# A helical minibinder on the acidic face of a DUF3846 protein

The surface covered by the binder was a largely acidic face of a DUF3846 domain-containing protein from Eubacteriales, formed by a helix, a strand and neighbouring loops, with aromatic side chains among the carboxylates. Helices 2 and 3 of the 93-residue minibinder lay across it.

Target sequence: MLVEPFSKPKMITIENNYQAISEIICGDVDEYMPFEDDVALLCNADGKRLSLSASHTVTDTETGKTEIIYGSFILVGASEFDTEYHSLDDDLIDKYMDLFSK

Starting binder sequence: SERLVELMEQLFESIEATENMSDEEKRRLVKRMRKIKFQIIAAIKNVDMKEFADRTLRGLFAAILSGEDTGKIAIEARQLYQDIAAQMEEESQ

The predicted pose of the binder on its target:
């Protein structure tokens, strides 16, 4: 799932490798896992330094800490045990489409 | 660079710490190590080396979770550092 600043989320299909993710993010990648579900957020590691648009704010469900996500980001399926990302389940697609459409 | 050295040292310490960890502690550690992985990759300039580091580190994390020998994992991690350092030295010539 790709989320861009000022745009509704959309589903995308990409190769599961760093280059494909980095091309979408337009730079080096950083990962957050702030959600209660097995979902990772992949964004530009330098978004604030590069003055990218603030896209959304996320709050880590475990720590309560809030982060500002700058620029475009990708939501993918991932768990603490996964070494590779995977596609979002249909239920999670609906949930996170609603969450980031607001 | 100094940033890469710091990140690799954190990786080595994390690997050594897994020898005495429970499964729950290993889960939390791997989550932190995935973030360290992205920071390591960000310190690499060469795109092919970024892809190599990503693939290699994913394999090391899988080995940690499956209970492979910590000494073997540490050797592989140190080899990765040497490969990255060698590539960076080539690029600066």
């Amino acid at each position: 799932m790709l989320v861009e600043p000022f745009s509704k989320p959309k589903m995308i299909t990409i190769e599961n490798n760093y280059q494909a993710i980095s091309e979408i993010i337009c730079g080096d990648v950083d990962e957050y896992m702030p959600f209660e579900d097995d979902v990772a957020l992949l964004c530009n590691a330098d978004g604030k330094r590069l003055s990218l648009s603030a896209s959304h704010t996320v709050t880590d469900t475990e720590t309560g800490k809030t982060e500002i996500i700058y620029g475009s980001f990708i939501l993918v399926g991932a768990s603490e045990f996964d070494t590779e990302y995977h596609s979002l389940d249909d239920d999670l697609i609906d949930k996170y489409m609603d969450l980031f459409s607001k | 660079s100094e940033r890469l050295v710091e990140l690799m040292e954190q990786l080595f310490e994390s690997i050594e710490a897994t020898e005495n960890m429970s499964d729950e502690e290993k889960r939390r550690l791997v989550k932190r190590m995935r973030k360290i992985k992205f920071q390591i990759i960000a310190a690499i300039k060469n795109v092919d080396m970024k892809e190599f580091a990503d693939r290699t580190l994913r394999g090391l994390f899988a080995a940690i979770l499956s209970g492979e020998d910590t000494g073997k994992i540490a050797i592989e991690a140190r080899q990765l550092y040497q490969d990255i350092a060698a590539q960076m030295e080539e690029e600066s010539q």

All structures were computer-generated, and all effects on binding were predicted from those structures rather than measured. Each candidate was made from the current lead and compared with it. Mutations always refer to the binder.

## Contacts along the target's strand and helix

The first candidate was R34Y+K35R. Binder Arg34 had formed a salt bridge with target Glu31 and hydrogen bonds to the backbone of Ser79 and Asp82, while binder Lys35 paired with target Asp30. The modelled interaction got weaker, and no reliable pose emerged. Tyrosine cannot reproduce arginine's charge or its array of hydrogen-bond donors, but either mutation could have been responsible.

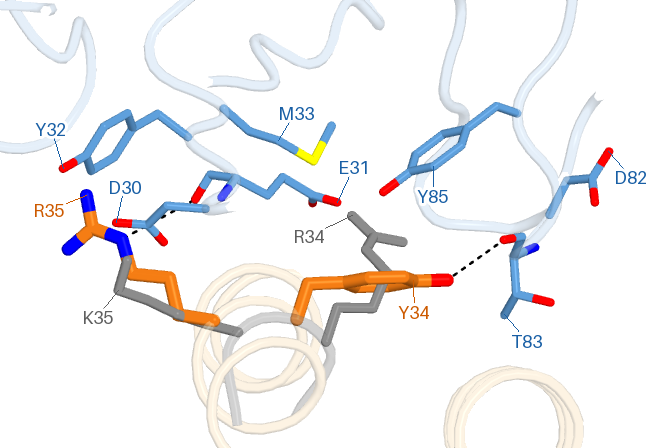
R34Y+K35R near target Asp30, Glu31 and Asp82, with old side chains in gray, new ones in orange and target residues in blue. Each close-up shows one of several predicted models, with close polar atoms joined by dashes; the text counts only contacts that most of the models share.

K37R replaced a helix 2 lysine that had no consistent target contact. The modelled interaction was essentially unchanged. The arginine only grazed target Thr83 and Tyr85, and salt bridges elsewhere were both gained and lost, so the candidate was not retained.

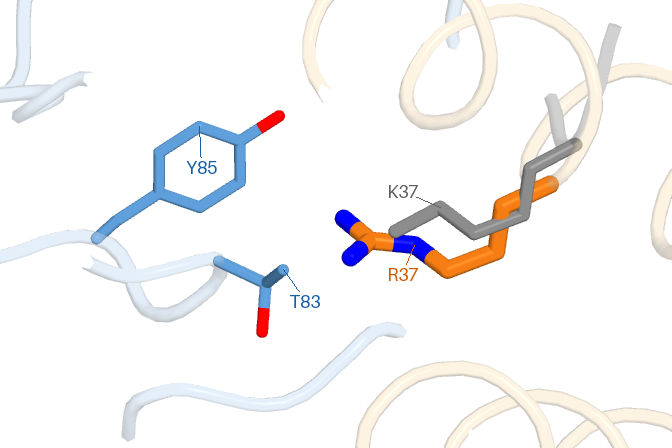
K37R beside target Thr83 and Tyr85.

On helix 3, D54M replaced an aspartate resting against target Tyr18. This made no appreciable difference to the modelled interaction. Methionine lay against the same ring, suggesting that the contact did not require a negative charge.

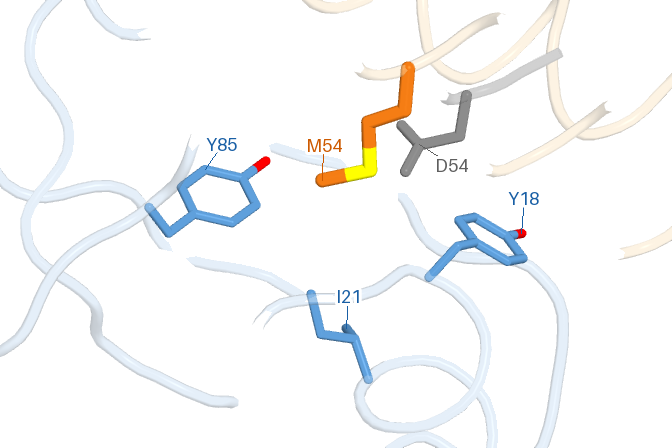
D54M with target Tyr18, Ile21 and Tyr85.

K50R exchanged the helix 3 lysine that formed a salt bridge with target Asp28. A weaker modelled interaction resulted, with no dependable placement of the binder. Because the charge was preserved, arginine's longer, broader side chain may have fitted poorly, although this could not be checked without a pose.

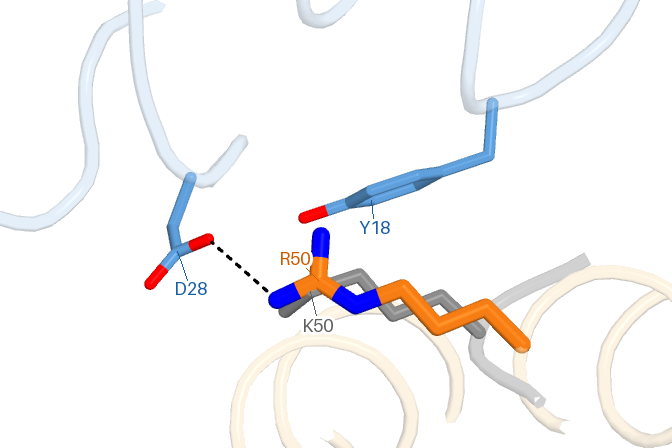
K50R near target Tyr18 and Asp28.

K35L+R58S altered the binder lysine paired with target Asp30 and a helix 3 arginine that lay against target Thr83. The modelled interaction weakened, and the binder's position was uncertain. Removing positive charge opposite an acidic surface was a plausible cause, but the two effects could not be separated.

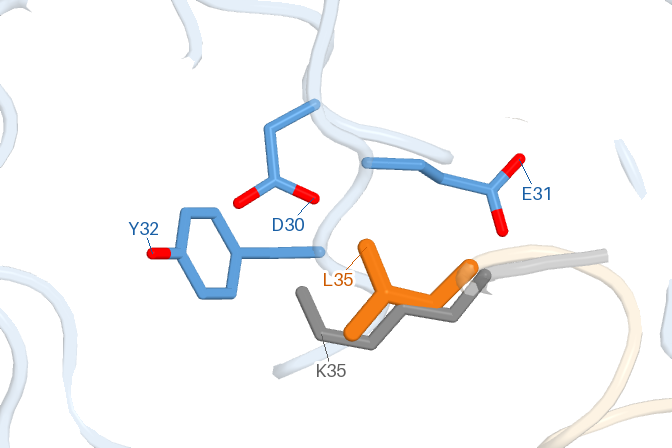
K35L near target Asp30, Glu31 and Tyr32, with the variant laid onto the earlier design's pose.

In K35L+L65A, the same lysine was replaced together with a helix 3 leucine that contacted target Phe81. Here too the modelled interaction was weaker and no trustworthy pose was found. The shared K35L pointed to loss of the Asp30 salt bridge, though it was never tested alone and alanine also offers less hydrophobic surface than leucine.

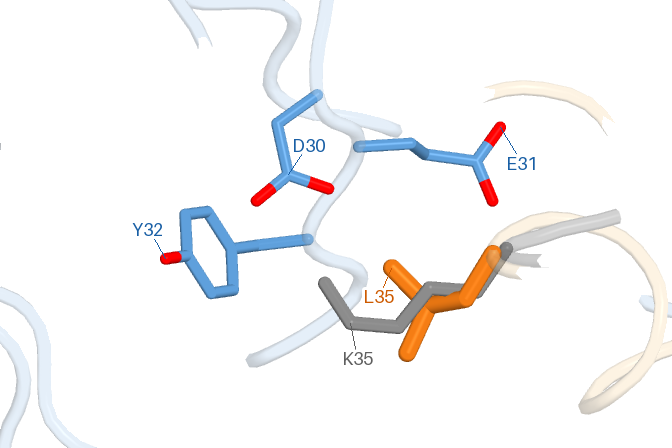
K35L superposed on the earlier design's pose, beside target Asp30, Glu31 and Tyr32.

## Helix 2 and the surface around target Asp28 and Tyr85

E2A+A42R combined a mutation on helix 1, where Glu2 had no regular target contact, with one on helix 2, where Ala42 touched target Asp28. The modelled interaction got stronger, and this candidate became the current lead. Arg42 lay along target Asp28 and Ala45 and reached Asp46 to form a salt bridge, despite approaching the like-charged target Arg49. That added reach was the likelier explanation, although E2A also removed a negative charge from a binder facing an acidic target.

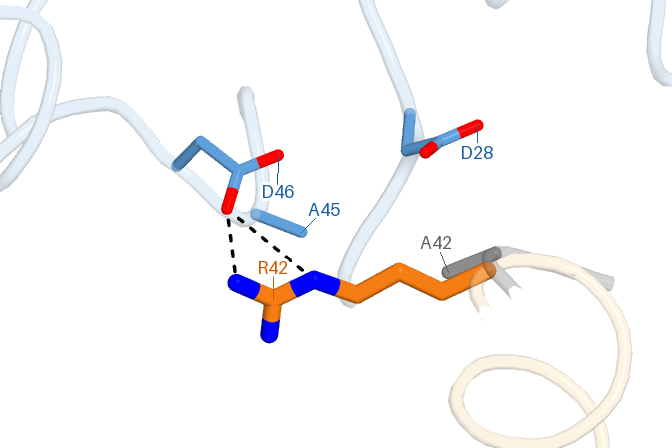
A42R with target Asp28, Ala45 and Asp46.

F38W enlarged the binder's aromatic residue in the middle of helix 2, which had contacted target Tyr18, Val29 and Glu31. It strengthened the modelled interaction and was carried forward. Trp38 kept the contacts with Tyr18 and Val29, extended to Ile21, and both packed against and hydrogen-bonded to Tyr85. The indole probably suited this hydrophobic but partly polar site because it offers a larger ring surface and an NH donor that phenylalanine lacks.

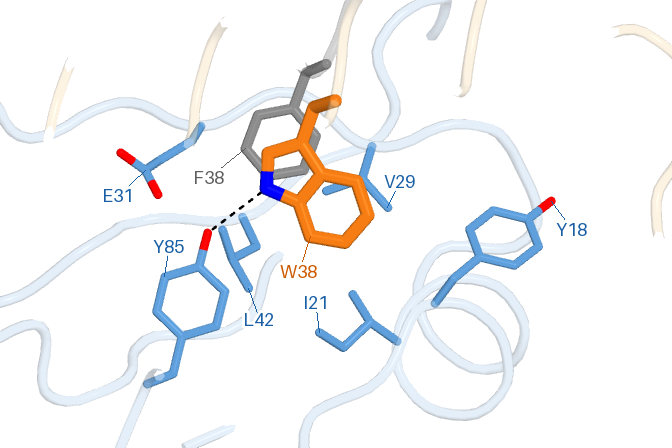
F38W among target Tyr18, Ile21, Val29, Glu31, Leu42 and Tyr85.

## The rim facing the target's Ser79–Tyr85 loop

K31F put an aromatic ring in place of a helix 2 lysine that leaned on target Met33. The modelled interaction became weaker. Phe31 still touched Met33 and also reached target Glu80, so lost packing did not explain the result. Lysine may have been better suited to the acidic surroundings.

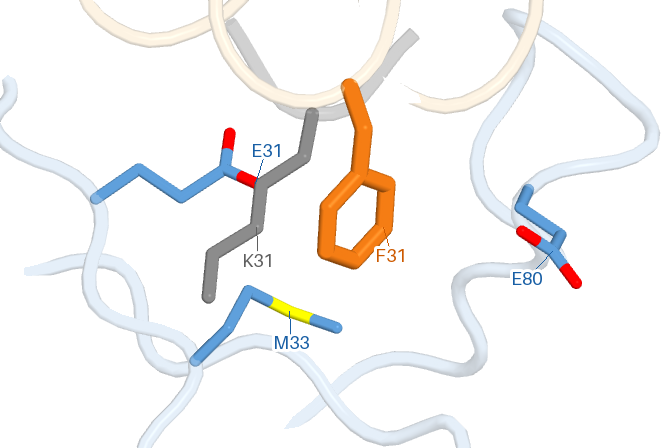
K31F beside target Glu31, Met33 and Glu80.

F61T shortened a helix 3 side chain that sat against target Thr83. The result was a weaker modelled interaction. Threonine kept that contact, leaving no obvious cause, though its smaller, branched side chain may have buried less surface or supported the helix less well.

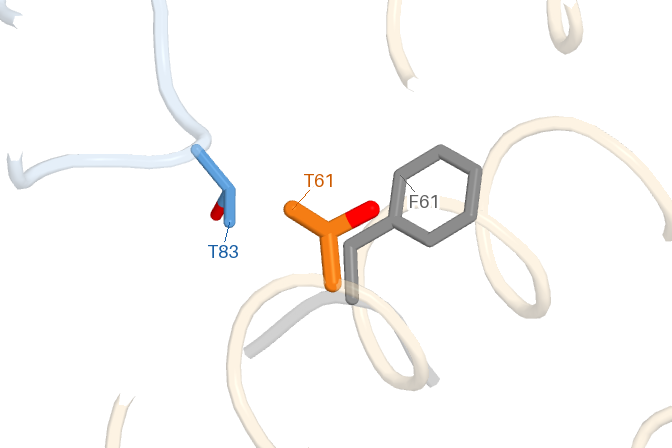
F61T next to target Thr83.

S14L+K37R changed a helix 1 serine and a helix 2 lysine, neither in steady contact with the target. With this pair the modelled interaction grew stronger, giving a new current lead. Arg37 hydrogen-bonded to the side chain and backbone of target Thr83, and binder Val30 and Met33 gained contacts with the same loop. Leu14 made no lasting target contact but may have steadied the helical bundle. Since K37R alone had been neutral in the starting design, its usefulness may have depended on Leu14 or on the mutations already adopted.

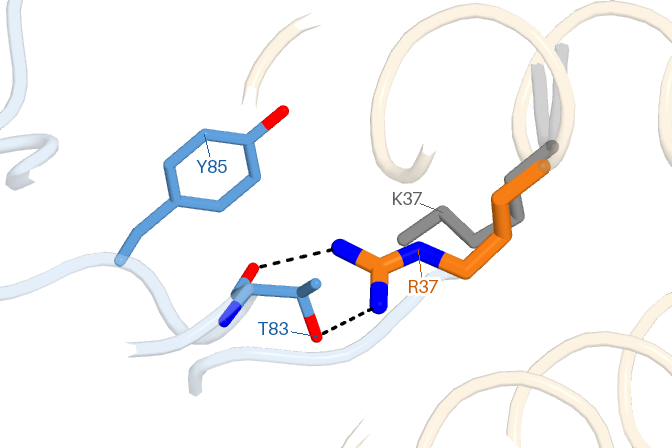
K37R alongside target Thr83 and Tyr85.

R27K replaced the helix 2 arginine lying across target Glu80 and Phe81. The modelled interaction stayed about the same, and the current lead was kept. Lysine made the same contacts, suggesting that either long, basic side chain could serve.

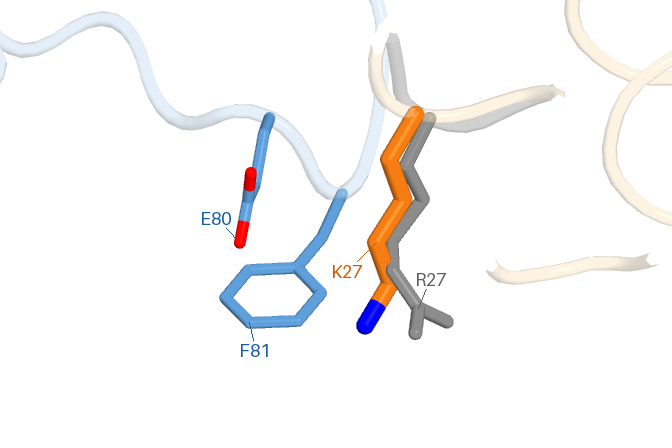
R27K with target Glu80 and Phe81.

## Helix 3 at target Tyr18, and helix 2 at the loop

K50M changed the binder lysine that, in the current lead, both lay against target Tyr18 and paired with Asp28. The modelled interaction got much weaker. Methionine preserved the Tyr18 contact but could not form the salt bridge, and binder Glu51 and Asp54 lost their packing against Tyr18. Together with K50R, this suggested that the site needed both the charge and the shape of lysine.

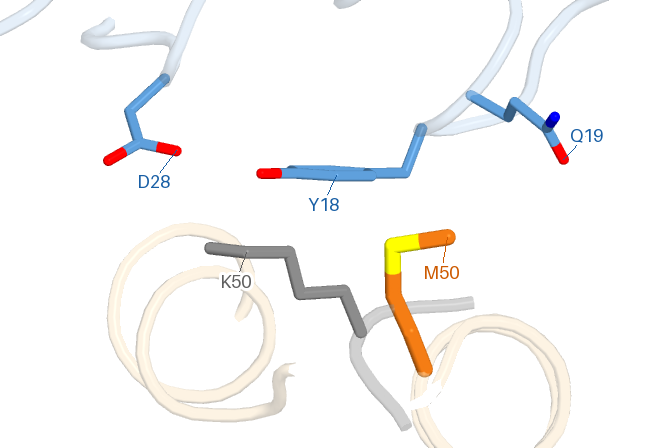
K50M near target Tyr18, Gln19 and Asp28.

D54E+Q87V lengthened the binder aspartate that touched target Tyr18 and hydrogen-bonded to its backbone, and replaced a helix 4 glutamine with no persistent target contact. Little changed in the modelled interaction, and the pair was not adopted. Glu54 kept both Tyr18 contacts and also reached target Asn17, while Val87 did not engage the target. As with D54M, position 54 appeared tolerant.

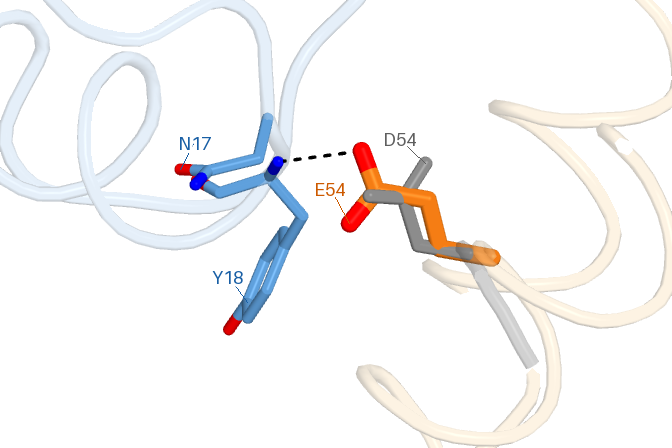
D54E beside target Asn17 and Tyr18.

R27V+K50A replaced the binder arginine on target Glu80 and Phe81 and the lysine at target Tyr18 and Asp28. This candidate's modelled interaction was far weaker. The packing partners at both positions remained, but the salt bridge from position 50 disappeared, and a new one from binder Arg42 to Asp28 evidently did not compensate. The resemblance to K50M implicated K50A, without excluding a contribution from R27V.

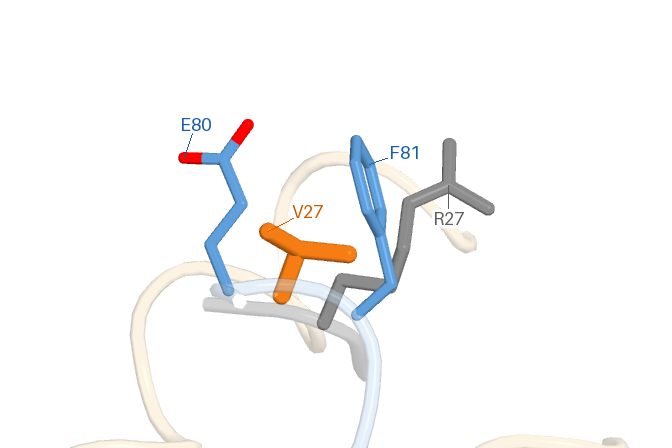
R27V against target Glu80 and Phe81.

R27M+R37F exchanged two binder arginines, the first on target Glu80 and Phe81 and the second hydrogen-bonded to Thr83. The modelled interaction weakened. Met27 kept the same neighbours, whereas Phe37 gave up the hydrogen bonds and touched target Tyr18 instead. Losing those bonds was a plausible cause, as was the reduction in positive charge.

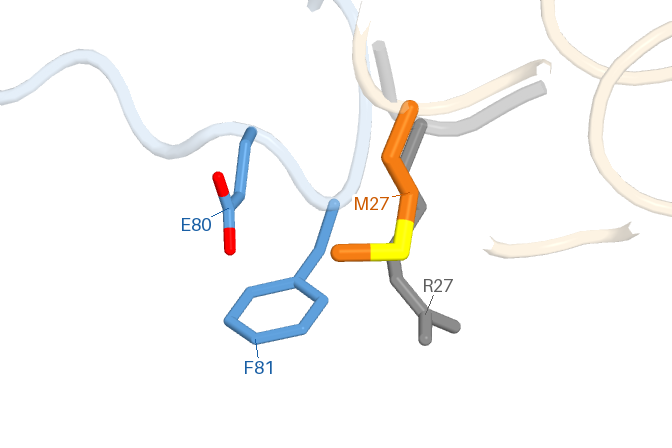
R27M against target Glu80 and Phe81.

## The complete interface

The best design carried E2A+S14L+K37R+F38W+A42R. Its modelled interaction was much stronger than that of the starting binder, and its interface was predicted with confidence.

Final binder sequence: SARLVELMEQLFELIEATENMSDEEKRRLVKRMRKIRWQIIRAIKNVDMKEFADRTLRGLFAAILSGEDTGKIAIEARQLYQDIAAQMEEESQ

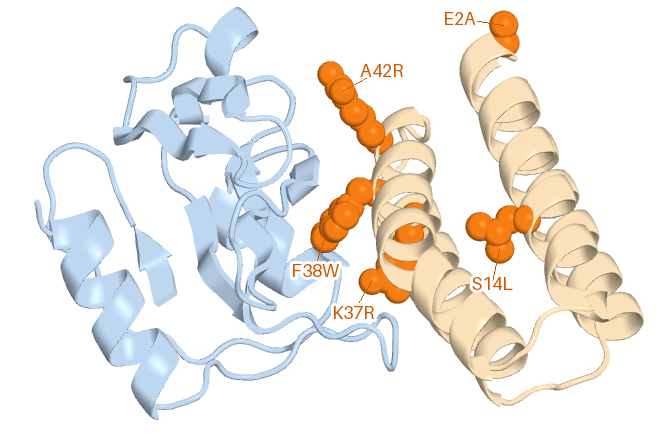
The whole final complex, with the target in pale blue, the binder in pale orange and side chains that differ from the start as orange spheres.

The predictions favored a large aromatic side chain surrounded by basic ones. Tryptophan at binder position 38 filled the site lined by target Tyr18, Ile21, Val29 and Tyr85, and lysine specifically was preferred at position 50, opposite target Asp28. Evidence from paired mutations also supported binder Arg42 at target Asp46, Arg37 at Thr83, Lys35 at Asp30, and Arg34 between Glu31 and the loop backbone. At the rim, binder position 27 accepted arginine or lysine, and position 54 tolerated aspartate, glutamate or methionine. The predictions argued against replacing binder Lys50, shrinking Phe61 to threonine, or trading basic residues for hydrophobic ones on this acidic face, even where the packing contacts survived.